Nanobody variants against conjugal transfer protein TrbA

The target is conjugal transfer protein TrbA from Bacteroidota: MAKIKGEKQYQLLLKKVEELMEIVNENTSENDPDFIELDVLADLVEEYETEHYPIAVPSLTEVLKLRMLELNLTQKTLAEMLGISASRVSEYLTGKSEPTLQVARKIHQKLNIDANVILGAV

The starting nanobody, numbered sequentially along its chain: QVQLVESGGGMVQPGGSLRLSCAASGFALEFYPMSWVRRAPGKGPEWVSTIYRLNGRTNYADSVKGRFTISRDNAKNTLYLQMNSLKPEDTALYYCAAEGYNSGSIHWGQGTQVTVSS

A model of the two together, with the target as the first chain:
């Protein structure tokens, strides 16, 4: 089976996967060309993520997402609150990068998230 | 258009079991990382579990590991959480969530209440 060869290819295919995910729904036939394409590409993307983005502490990612829901925040307003770019917020929400100590302190202080969750401790 | 509807909550005694369901519509659940999150009274949100597409890969919070099992039925477009050996501290509003890989979009359900008490 073909594999994604590098980060540039991964990012391009991820964008295509996300586009197809908006088209394909529970009523889309598994013989539909869009379903078939998504089925193949999603497997490739997930395999790449498993190999190159080891599981970060999932609780920070998911706690951030739930806190955004509770406070009615968008990624843009969260970025403003933390004093960082929207791109960096997206990376934290997908688990692609970890916050610096400065950002971690802001997350703890402004979002009232337990330091153990932020640091990945039990 | 996108909807997640949780069900299966209720009251149960300590040591009991419940199975939560999350019916999805407007998207094909099998292509999303799917998660359960809970919020206990007076506490912040707590991540419970995630299931990924490839090989049924799953992760669990340490507090539920060995007691809870996440699964899905792609034909029914439904996510499940089997909760065994329930404890009073498992009392919470349980949400299911679907997230895009890199879009930052998160779809949430309304939640289903689980209460564990004698």
């Amino acid at each position: 089976m073909a594999k994604i060869k590098g980060e540039k290819q991964y990012q391009l295919l991820l964008k295509k996967v996300e586009e197809l995910m908006e088209i394909v729904n529970e009523n889309t036939s598994e013989n539909d060309p869009d379903f078939i394409e998504l089925d193949v590409l999603a497997d490739l993307v997930e395999e790449y993520e498993t190999e190159h983005y080891p599981i970060a502490v999932p609780s920070l990612t998911e706690v951030l997402k739930l806190r955004m829901l509770e406070l009615n925040l968008t990624q843009k307003t969260l970025a403003e609150m933390l004093g960082i770019s929207a791109s960096r917020v997206s990376e934290y929400l997908t688990g692609k990068s970890e916050p610096t100590l400065q950002v971690a302190r802001k997350i703890h202080q402004k979002l009232n998230i337990d330091a153990n969750v932020i640091l990945g401790a039990v | 258009q996108v909807q997640l509807v949780e069900s299966g909550g209720g009251m149960v005694q300590p040591g009991g079991s419940l199975r939560l369901s999350c019916a999805a519509s407007g998207f094909a659940l099998e292509f999303y990382p799917m998660s359960w999150v809970r919020r206990a009274p007076g506490k912040g949100p707590e991540w419970v579990s995630t299931i990924y597409r490839l090989n049924g890969r799953t992760n669990y919070a340490d507090s539920v590991k060995g007691r809870f099992t996440i699964s899905r039925d792609n034909a029914k477009n439904t996510l499940y959480l089997q909760m065994n050996s329930l404890k009073p501290e498992d009392t919470a509003l349980y949400y299911c969530a679907a997230e895009g890989y890199n879009s930052g979009s998160i779809h949430w359900g309304q939640g289903t209440q689980v209460t564990v008490s004698s």

Every structure and outcome here is a computed prediction, and none is an experimental measurement.

Trial 1. Would the p.Arg53Lys variant be preferred over the starting design, the first template, for engaging the target? Result: Yes, it is predicted to bind better. In CDR2, Lys53 keeps arginine's salt bridges to target Asp39 and Asp43 and its backbone hydrogen bond to target Glu46, while adding packing against target Asp39 and Ala42. Lysine may fit this acidic helix more snugly in this pose. The variant becomes the template.

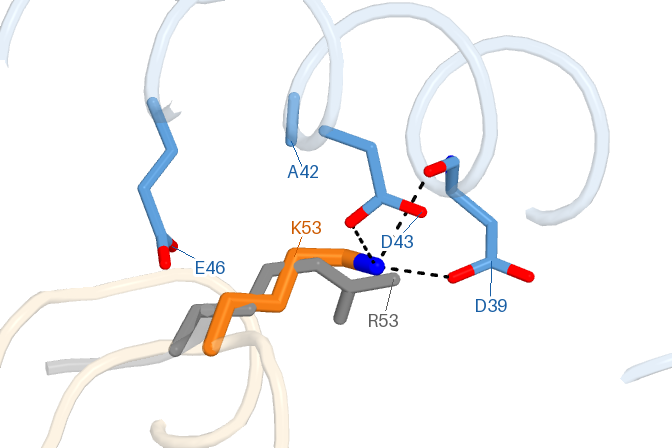
p.Arg53Lys beside target Asp39, Ala42, Asp43 and Glu46, with the old side chain gray, the new one orange and target residues blue. Only one of the repeated predictions is pictured each time, with dashes for its possible hydrogen bonds; only those that persist from model to model count as bonds in the text.

Trial 2. Could p.Ala28Arg + p.Glu30Val + p.Arg57His give a tighter predicted hold? Result: No, a far looser one is expected. In the template, Ala28 and Glu30 of CDR1 rest against target Asn25 and Phe35, while Arg57 of CDR2 bonds with target Glu46 and Thr50. The variant cannot be placed reliably, and no single mutation can be blamed.

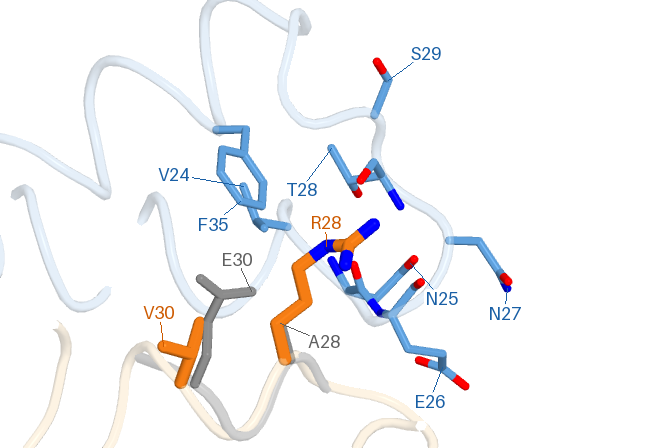
p.Ala28Arg and p.Glu30Val laid onto the template's pose, near target Asn25 and Phe35.

Trial 3. Is p.Glu30Lys + p.Tyr52Ala + p.Lys53Arg harmful or helpful to the complex? Result: Harmful, by prediction. Lys30 gains a salt bridge to target Asp39, but Ala52 loses tyrosine's packing against target Glu46. Arg53 trades the bridges to target Asp39 and Asp43 for one to Glu46. The losses seem to outweigh the new charge pairs.

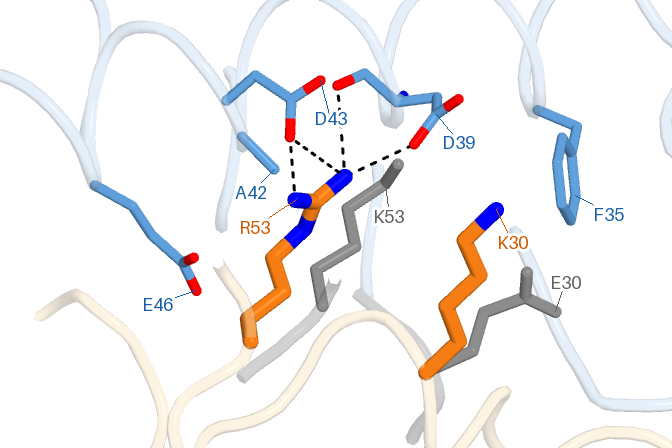
p.Lys53Arg and p.Glu30Lys with target Asp39, Asp43 and Glu46.

Trial 4. Weaker or stronger in prediction: the binder with p.Pro33Tyr? Result: Stronger binding is expected. Pro33 in CDR1 has no lasting target contact, whereas tyrosine lies against target Glu46 and Ile55 and hydrogen-bonds to Glu49. Its ring and hydroxyl probably reach surface that proline leaves unused. This becomes the template.

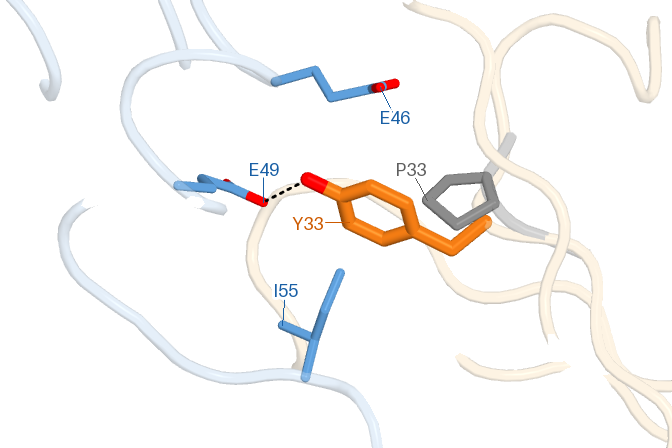
p.Pro33Tyr with target Glu46, Glu49 and Ile55.

Trial 5. Would one expect p.Tyr33Asn + p.Gly100Lys + p.Tyr101Glu to bind less well than the template? Result: Yes, far weaker binding is predicted. No dependable pose emerges. In the template's CDR3, Gly100 grazes target Met21, and Tyr101 lies against target Val17, Met21, Ala42, Val45, Glu46 and Glu49. Removing two rings and putting an acid near glutamates are plausible costs, though their shares are unknown.

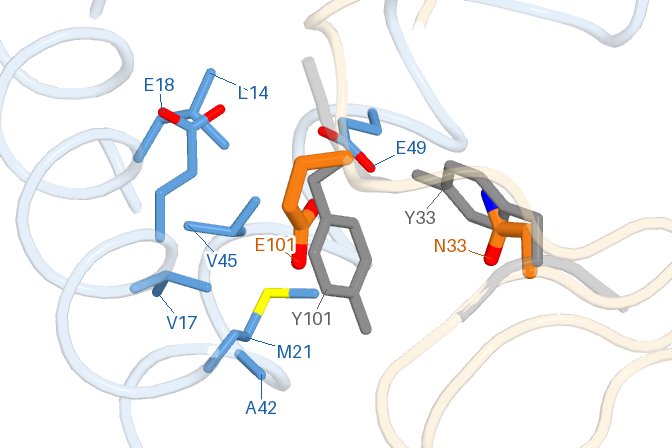
p.Tyr101Glu and p.Tyr33Asn with target Val17, Met21, Val45 and Glu49.

Trial 6. Would p.Ile106Val be preferred over the template? Result: No, neither is predicted to bind better. Either side chain at this CDR3 position sits against target Glu62 and Lys65, suggesting that isoleucine's extra carbon adds little. The template keeps Ile106.

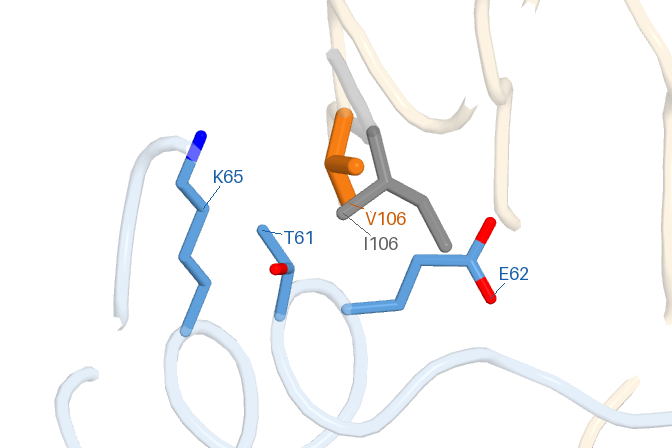
p.Ile106Val with target Thr61, Glu62 and Lys65.

Trial 7. Could p.Phe27Asn tighten the modelled hold? Result: No, the predicted hold is far looser. Phe27 makes only a backbone hydrogen bond to target Glu26, yet the variant has no trustworthy placement. That contact does not explain the loss; perhaps the ring supports the shape of CDR1.

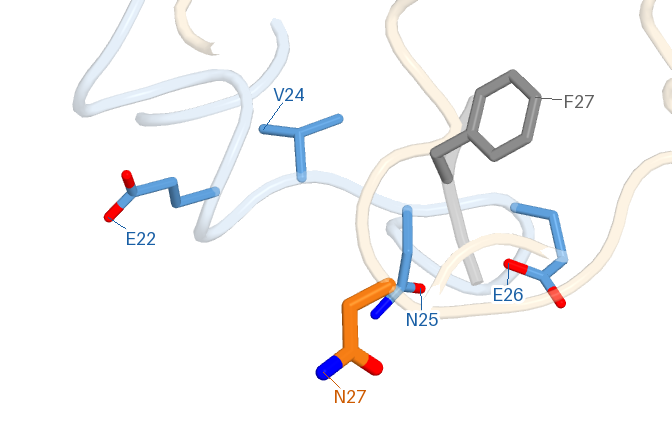
p.Phe27Asn laid onto the template's pose, near target Asn25 and Glu26.

Trial 8. Does p.Tyr52Lys harm or help the complex? Result: Neither; it is computed to be roughly neutral. Lysine takes over tyrosine's packing against target Glu46. In the framework, Lys43 gains a backbone hydrogen bond to target Asn112, while Trp47 leaves target Pro58. The template keeps Tyr52.

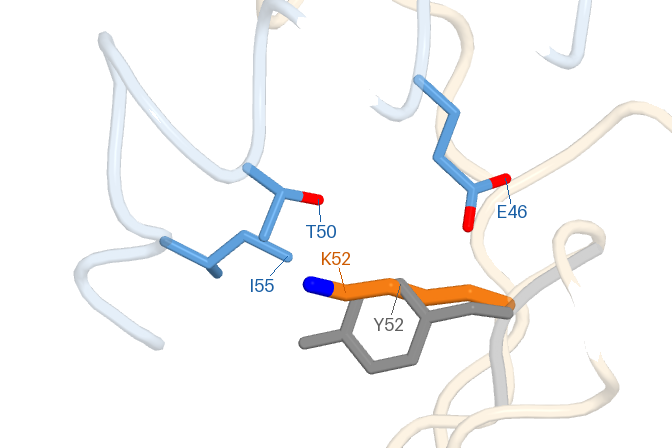
p.Tyr52Lys with target Glu46, Thr50 and Ile55.

Trial 9. Is predicted binding weaker or stronger with p.Gly26Pro + p.Phe31Tyr + p.Tyr101Trp? Result: It is modelled as far weaker. The variant cannot be positioned with confidence. Proline might distort the backbone that bonds to target Glu26, and a hydroxyl might disturb Phe31's fit against target Val24, Phe35 and Leu38. Tryptophan might crowd Tyr101's site. This trial cannot separate these possibilities.

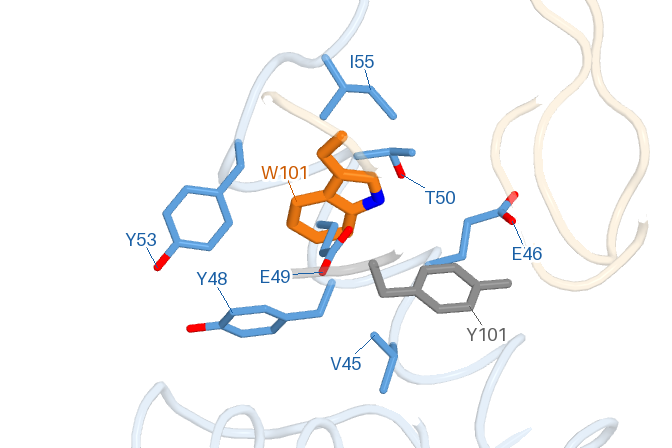
p.Tyr101Trp laid onto the template's pose, near target Val45, Glu49 and Tyr53.

Trial 10. Would poorer binding be expected from p.Tyr101Trp alone? Result: Yes, far weaker binding is predicted. Again there is no reliable pose, so this mutation suffices for a large loss, although that does not clear its earlier partners. The double ring may be too bulky for the space between target Met21 and Val45.

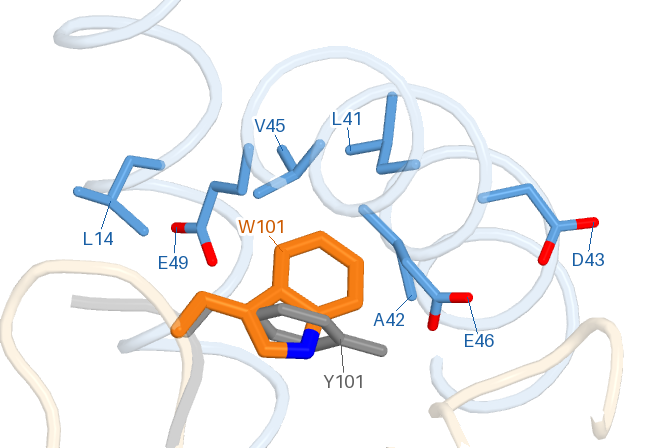
p.Tyr101Trp laid onto the template's pose, near target Leu14, Ala42 and Val45.

Trial 11. Would p.Tyr101His be favored over the template? Result: No, predicted binding is about equal. Histidine retains contact with target Met21, Val45, Glu46 and Glu49. It gives up target Val17 and Ala42 but gains Leu14 and a hydrogen bond to Glu49. A smaller polar ring apparently serves as well here. The template keeps Tyr101.

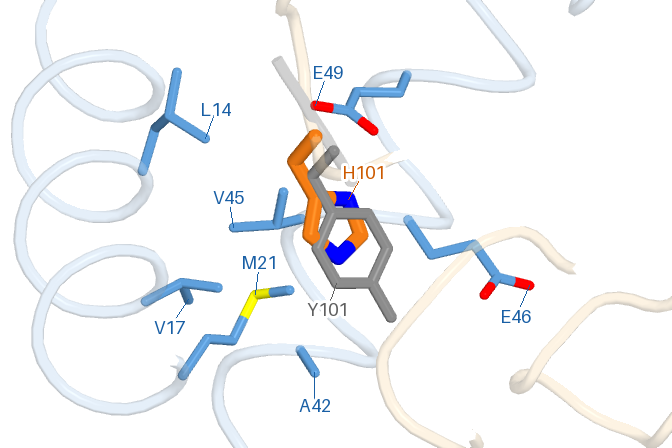
p.Tyr101His with target Leu14, Met21, Val45 and Glu49.

Trial 12. Could p.Tyr33Val give a firmer computed hold? Result: No, a much looser hold is predicted. Valine only brushes target Ile55, losing the packing against target Glu46 and the hydrogen bond to Glu49. It has no hydroxyl and seems too short to replace tyrosine.

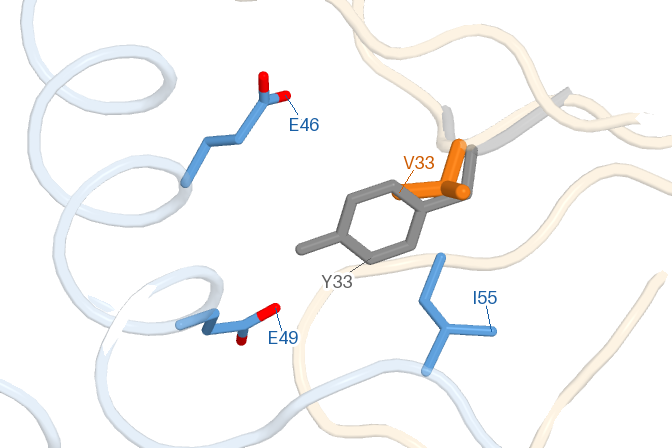
p.Tyr33Val with target Glu46, Glu49 and Ile55.

Trial 13. Is p.Ala28Leu + p.Tyr33Pro + p.Arg57Glu harmful or helpful? Result: It is predicted to be very harmful. Leu28 extends alanine's contact with target Asn25 to Val24, Glu26 and Phe35. However, Pro33 forfeits tyrosine's contacts, and Glu57 loses the salt bridge to target Glu46. The added packing apparently cannot repay those losses.

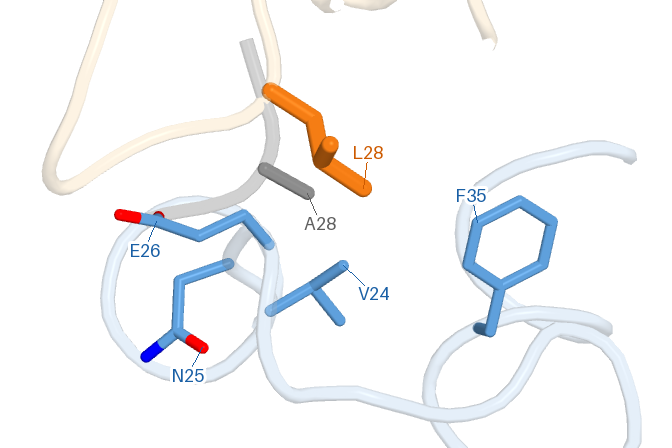
p.Ala28Leu with target Val24, Asn25, Glu26 and Phe35.

Trial 14. Weaker or stronger in prediction: the binder with p.Glu30Gln + p.Lys53Arg + p.Glu99Trp? Result: Far stronger binding is expected. Two like-charge pairings disappear, Glu30 with target Asp39 and Glu99 with target Glu62. In CDR3, Trp99 spreads across target Ala56, Val57, Pro58 and Glu62, while Arg53 bridges to target Glu49 in place of Asp39 and Asp43. Less repulsion and broader packing probably contribute, but no mutation can be credited alone. All three enter the template.

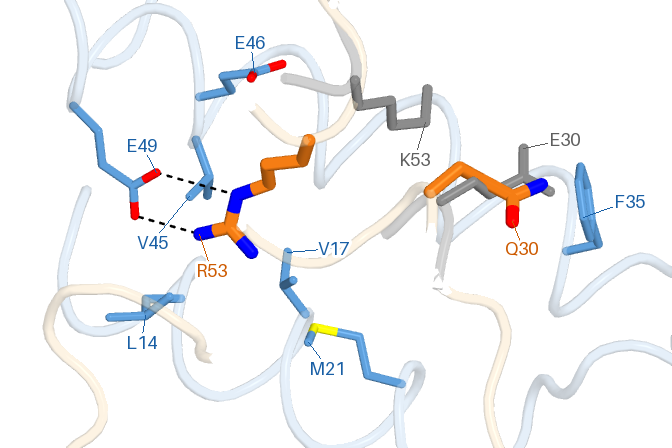
p.Lys53Arg and p.Glu30Gln with target Phe35, Glu46 and Glu49.

Trial 15. Would one expect p.Arg53Asn to bind less well than this template? Result: Yes, much weaker binding is expected. Asparagine keeps the backbone hydrogen bond to target Glu46 and adds a bond to Asp43, but loses the salt bridge to Glu49. Binder contacts with target Ala56 and Pro58 also thin out. A long, positive side chain seems to suit this acidic stretch.

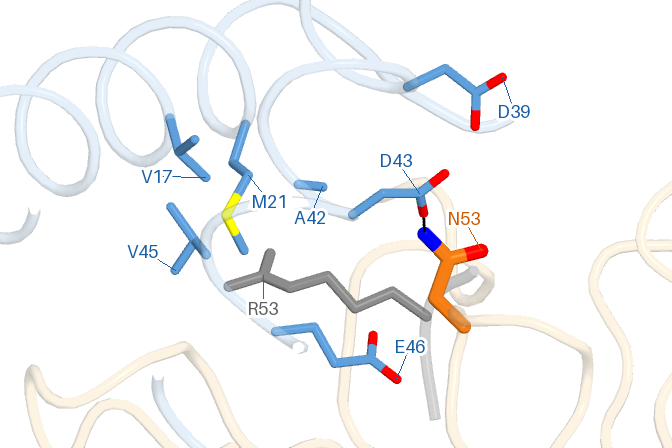
p.Arg53Asn with target Asp39, Asp43 and Glu46.

Trial 16. Would p.Tyr101Phe + p.Asn102Ser + p.Ser103Gly be preferred for engaging the target? Result: No, the template is predicted to bind better. Its Tyr101 now lies against target Tyr53 and Ala56 and bonds to the backbone of Pro54, whereas Phe101 shifts to target Leu14 and Glu18. Ser102 swaps a hydrogen bond to target Tyr10 for a backbone bond to Glu49, and Gly103 loses the bond to target Glu18. These CDR3 polar contacts may matter collectively.

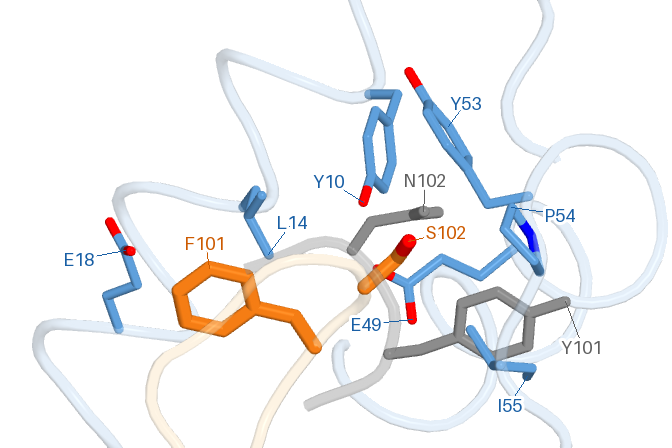
p.Tyr101Phe and p.Asn102Ser with target Tyr10, Leu14, Glu18 and Tyr53.

Trial 17. Could p.Phe31Ile tighten the predicted hold? Result: No, a far looser hold is expected. Phe31 nestles against target Phe35, Leu38 and Asp39, and with isoleucine no credible pose is found. Hydrophobicity alone appears insufficient, so the flat ring's shape may matter.

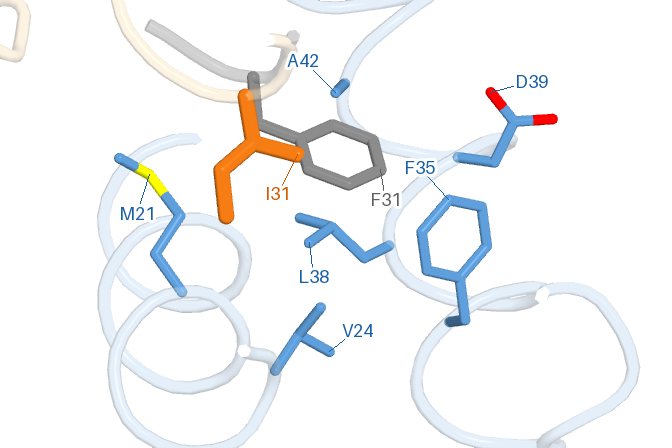
p.Phe31Ile with target Phe35, Leu38 and Asp39.

Trial 18. Is p.Arg57Phe harmful or helpful to the complex? Result: Very harmful, by prediction. Arg57 only skims target Thr50 in this template, and phenylalanine makes no persistent contact, so the contacts do not explain a loss this large. Longer-range attraction between arginine and the acidic target is one possibility.

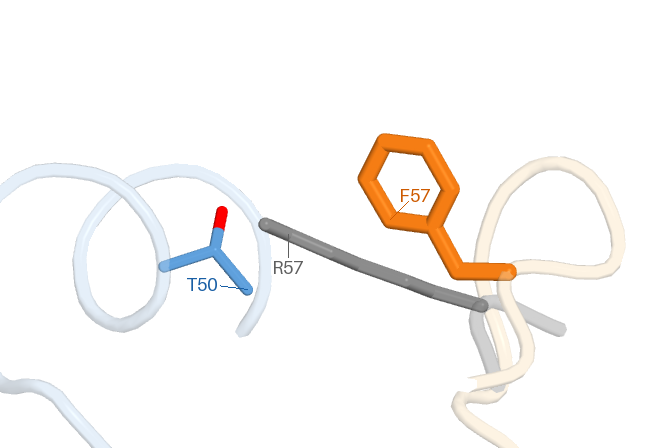
p.Arg57Phe with target Thr50.

Trial 19. Is modelled binding weaker or stronger with p.Tyr33Thr? Result: It is predicted to be far weaker. Tyr33 hydrogen-bonds to target Glu49 and rests against Glu49 and Ala56, while threonine holds neither. Binder Ser35 and Thr50 also release target Pro58 and Ala56. A hydroxyl without tyrosine's reach seems inadequate.

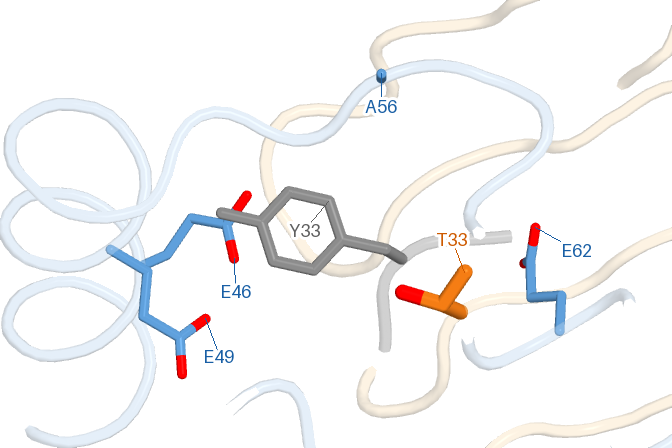
p.Tyr33Thr with target Glu46, Glu49 and Ala56.

The best design overall comes from trial 14 and is predicted to bind far better than the start. With position 53 back at arginine, it carries p.Glu30Gln + p.Pro33Tyr + p.Glu99Trp: QVQLVESGGGMVQPGGSLRLSCAASGFALQFYYMSWVRRAPGKGPEWVSTIYRLNGRTNYADSVKGRFTISRDNAKNTLYLQMNSLKPEDTALYYCAAWGYNSGSIHWGQGTQVTVSS

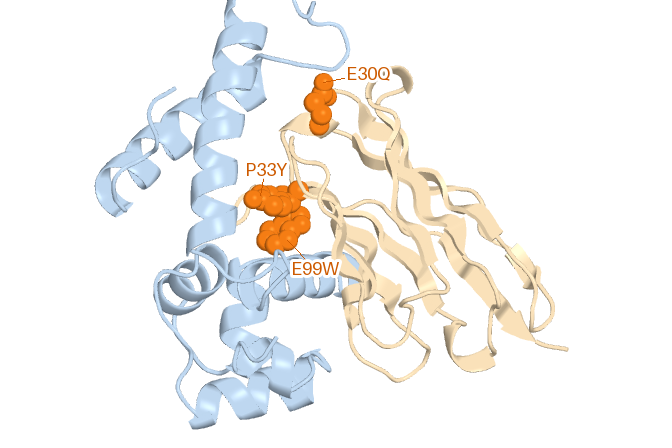
The whole final complex, with the target pale blue, the binder pale orange and side chains that differ from the start as orange spheres.

Against this target, the predictions favor aromatic packing supported by positive charge. On the binder, that means Phe31 against target Phe35 and Leu38, Tyr33 reaching target Glu49, and a long basic residue at 53 facing the acidic helix. They also favor keeping Phe27 and Arg57, despite their sparse contacts. Neutral Gln30 and Trp99, which covers target Ala56 to Pro58, are supported only as a set with Arg53, and the hydrogen-bonding side chains at binder positions 101 to 103 likewise as a group. In an earlier template, Lys52, His101 and Val106 are each tolerated. The predictions disfavor short side chains at binder position 33, asparagine at 27 or 53, isoleucine at 31, phenylalanine at 57, tryptophan at 101 and, less certainly, acidic residues facing target Asp39 or Glu62.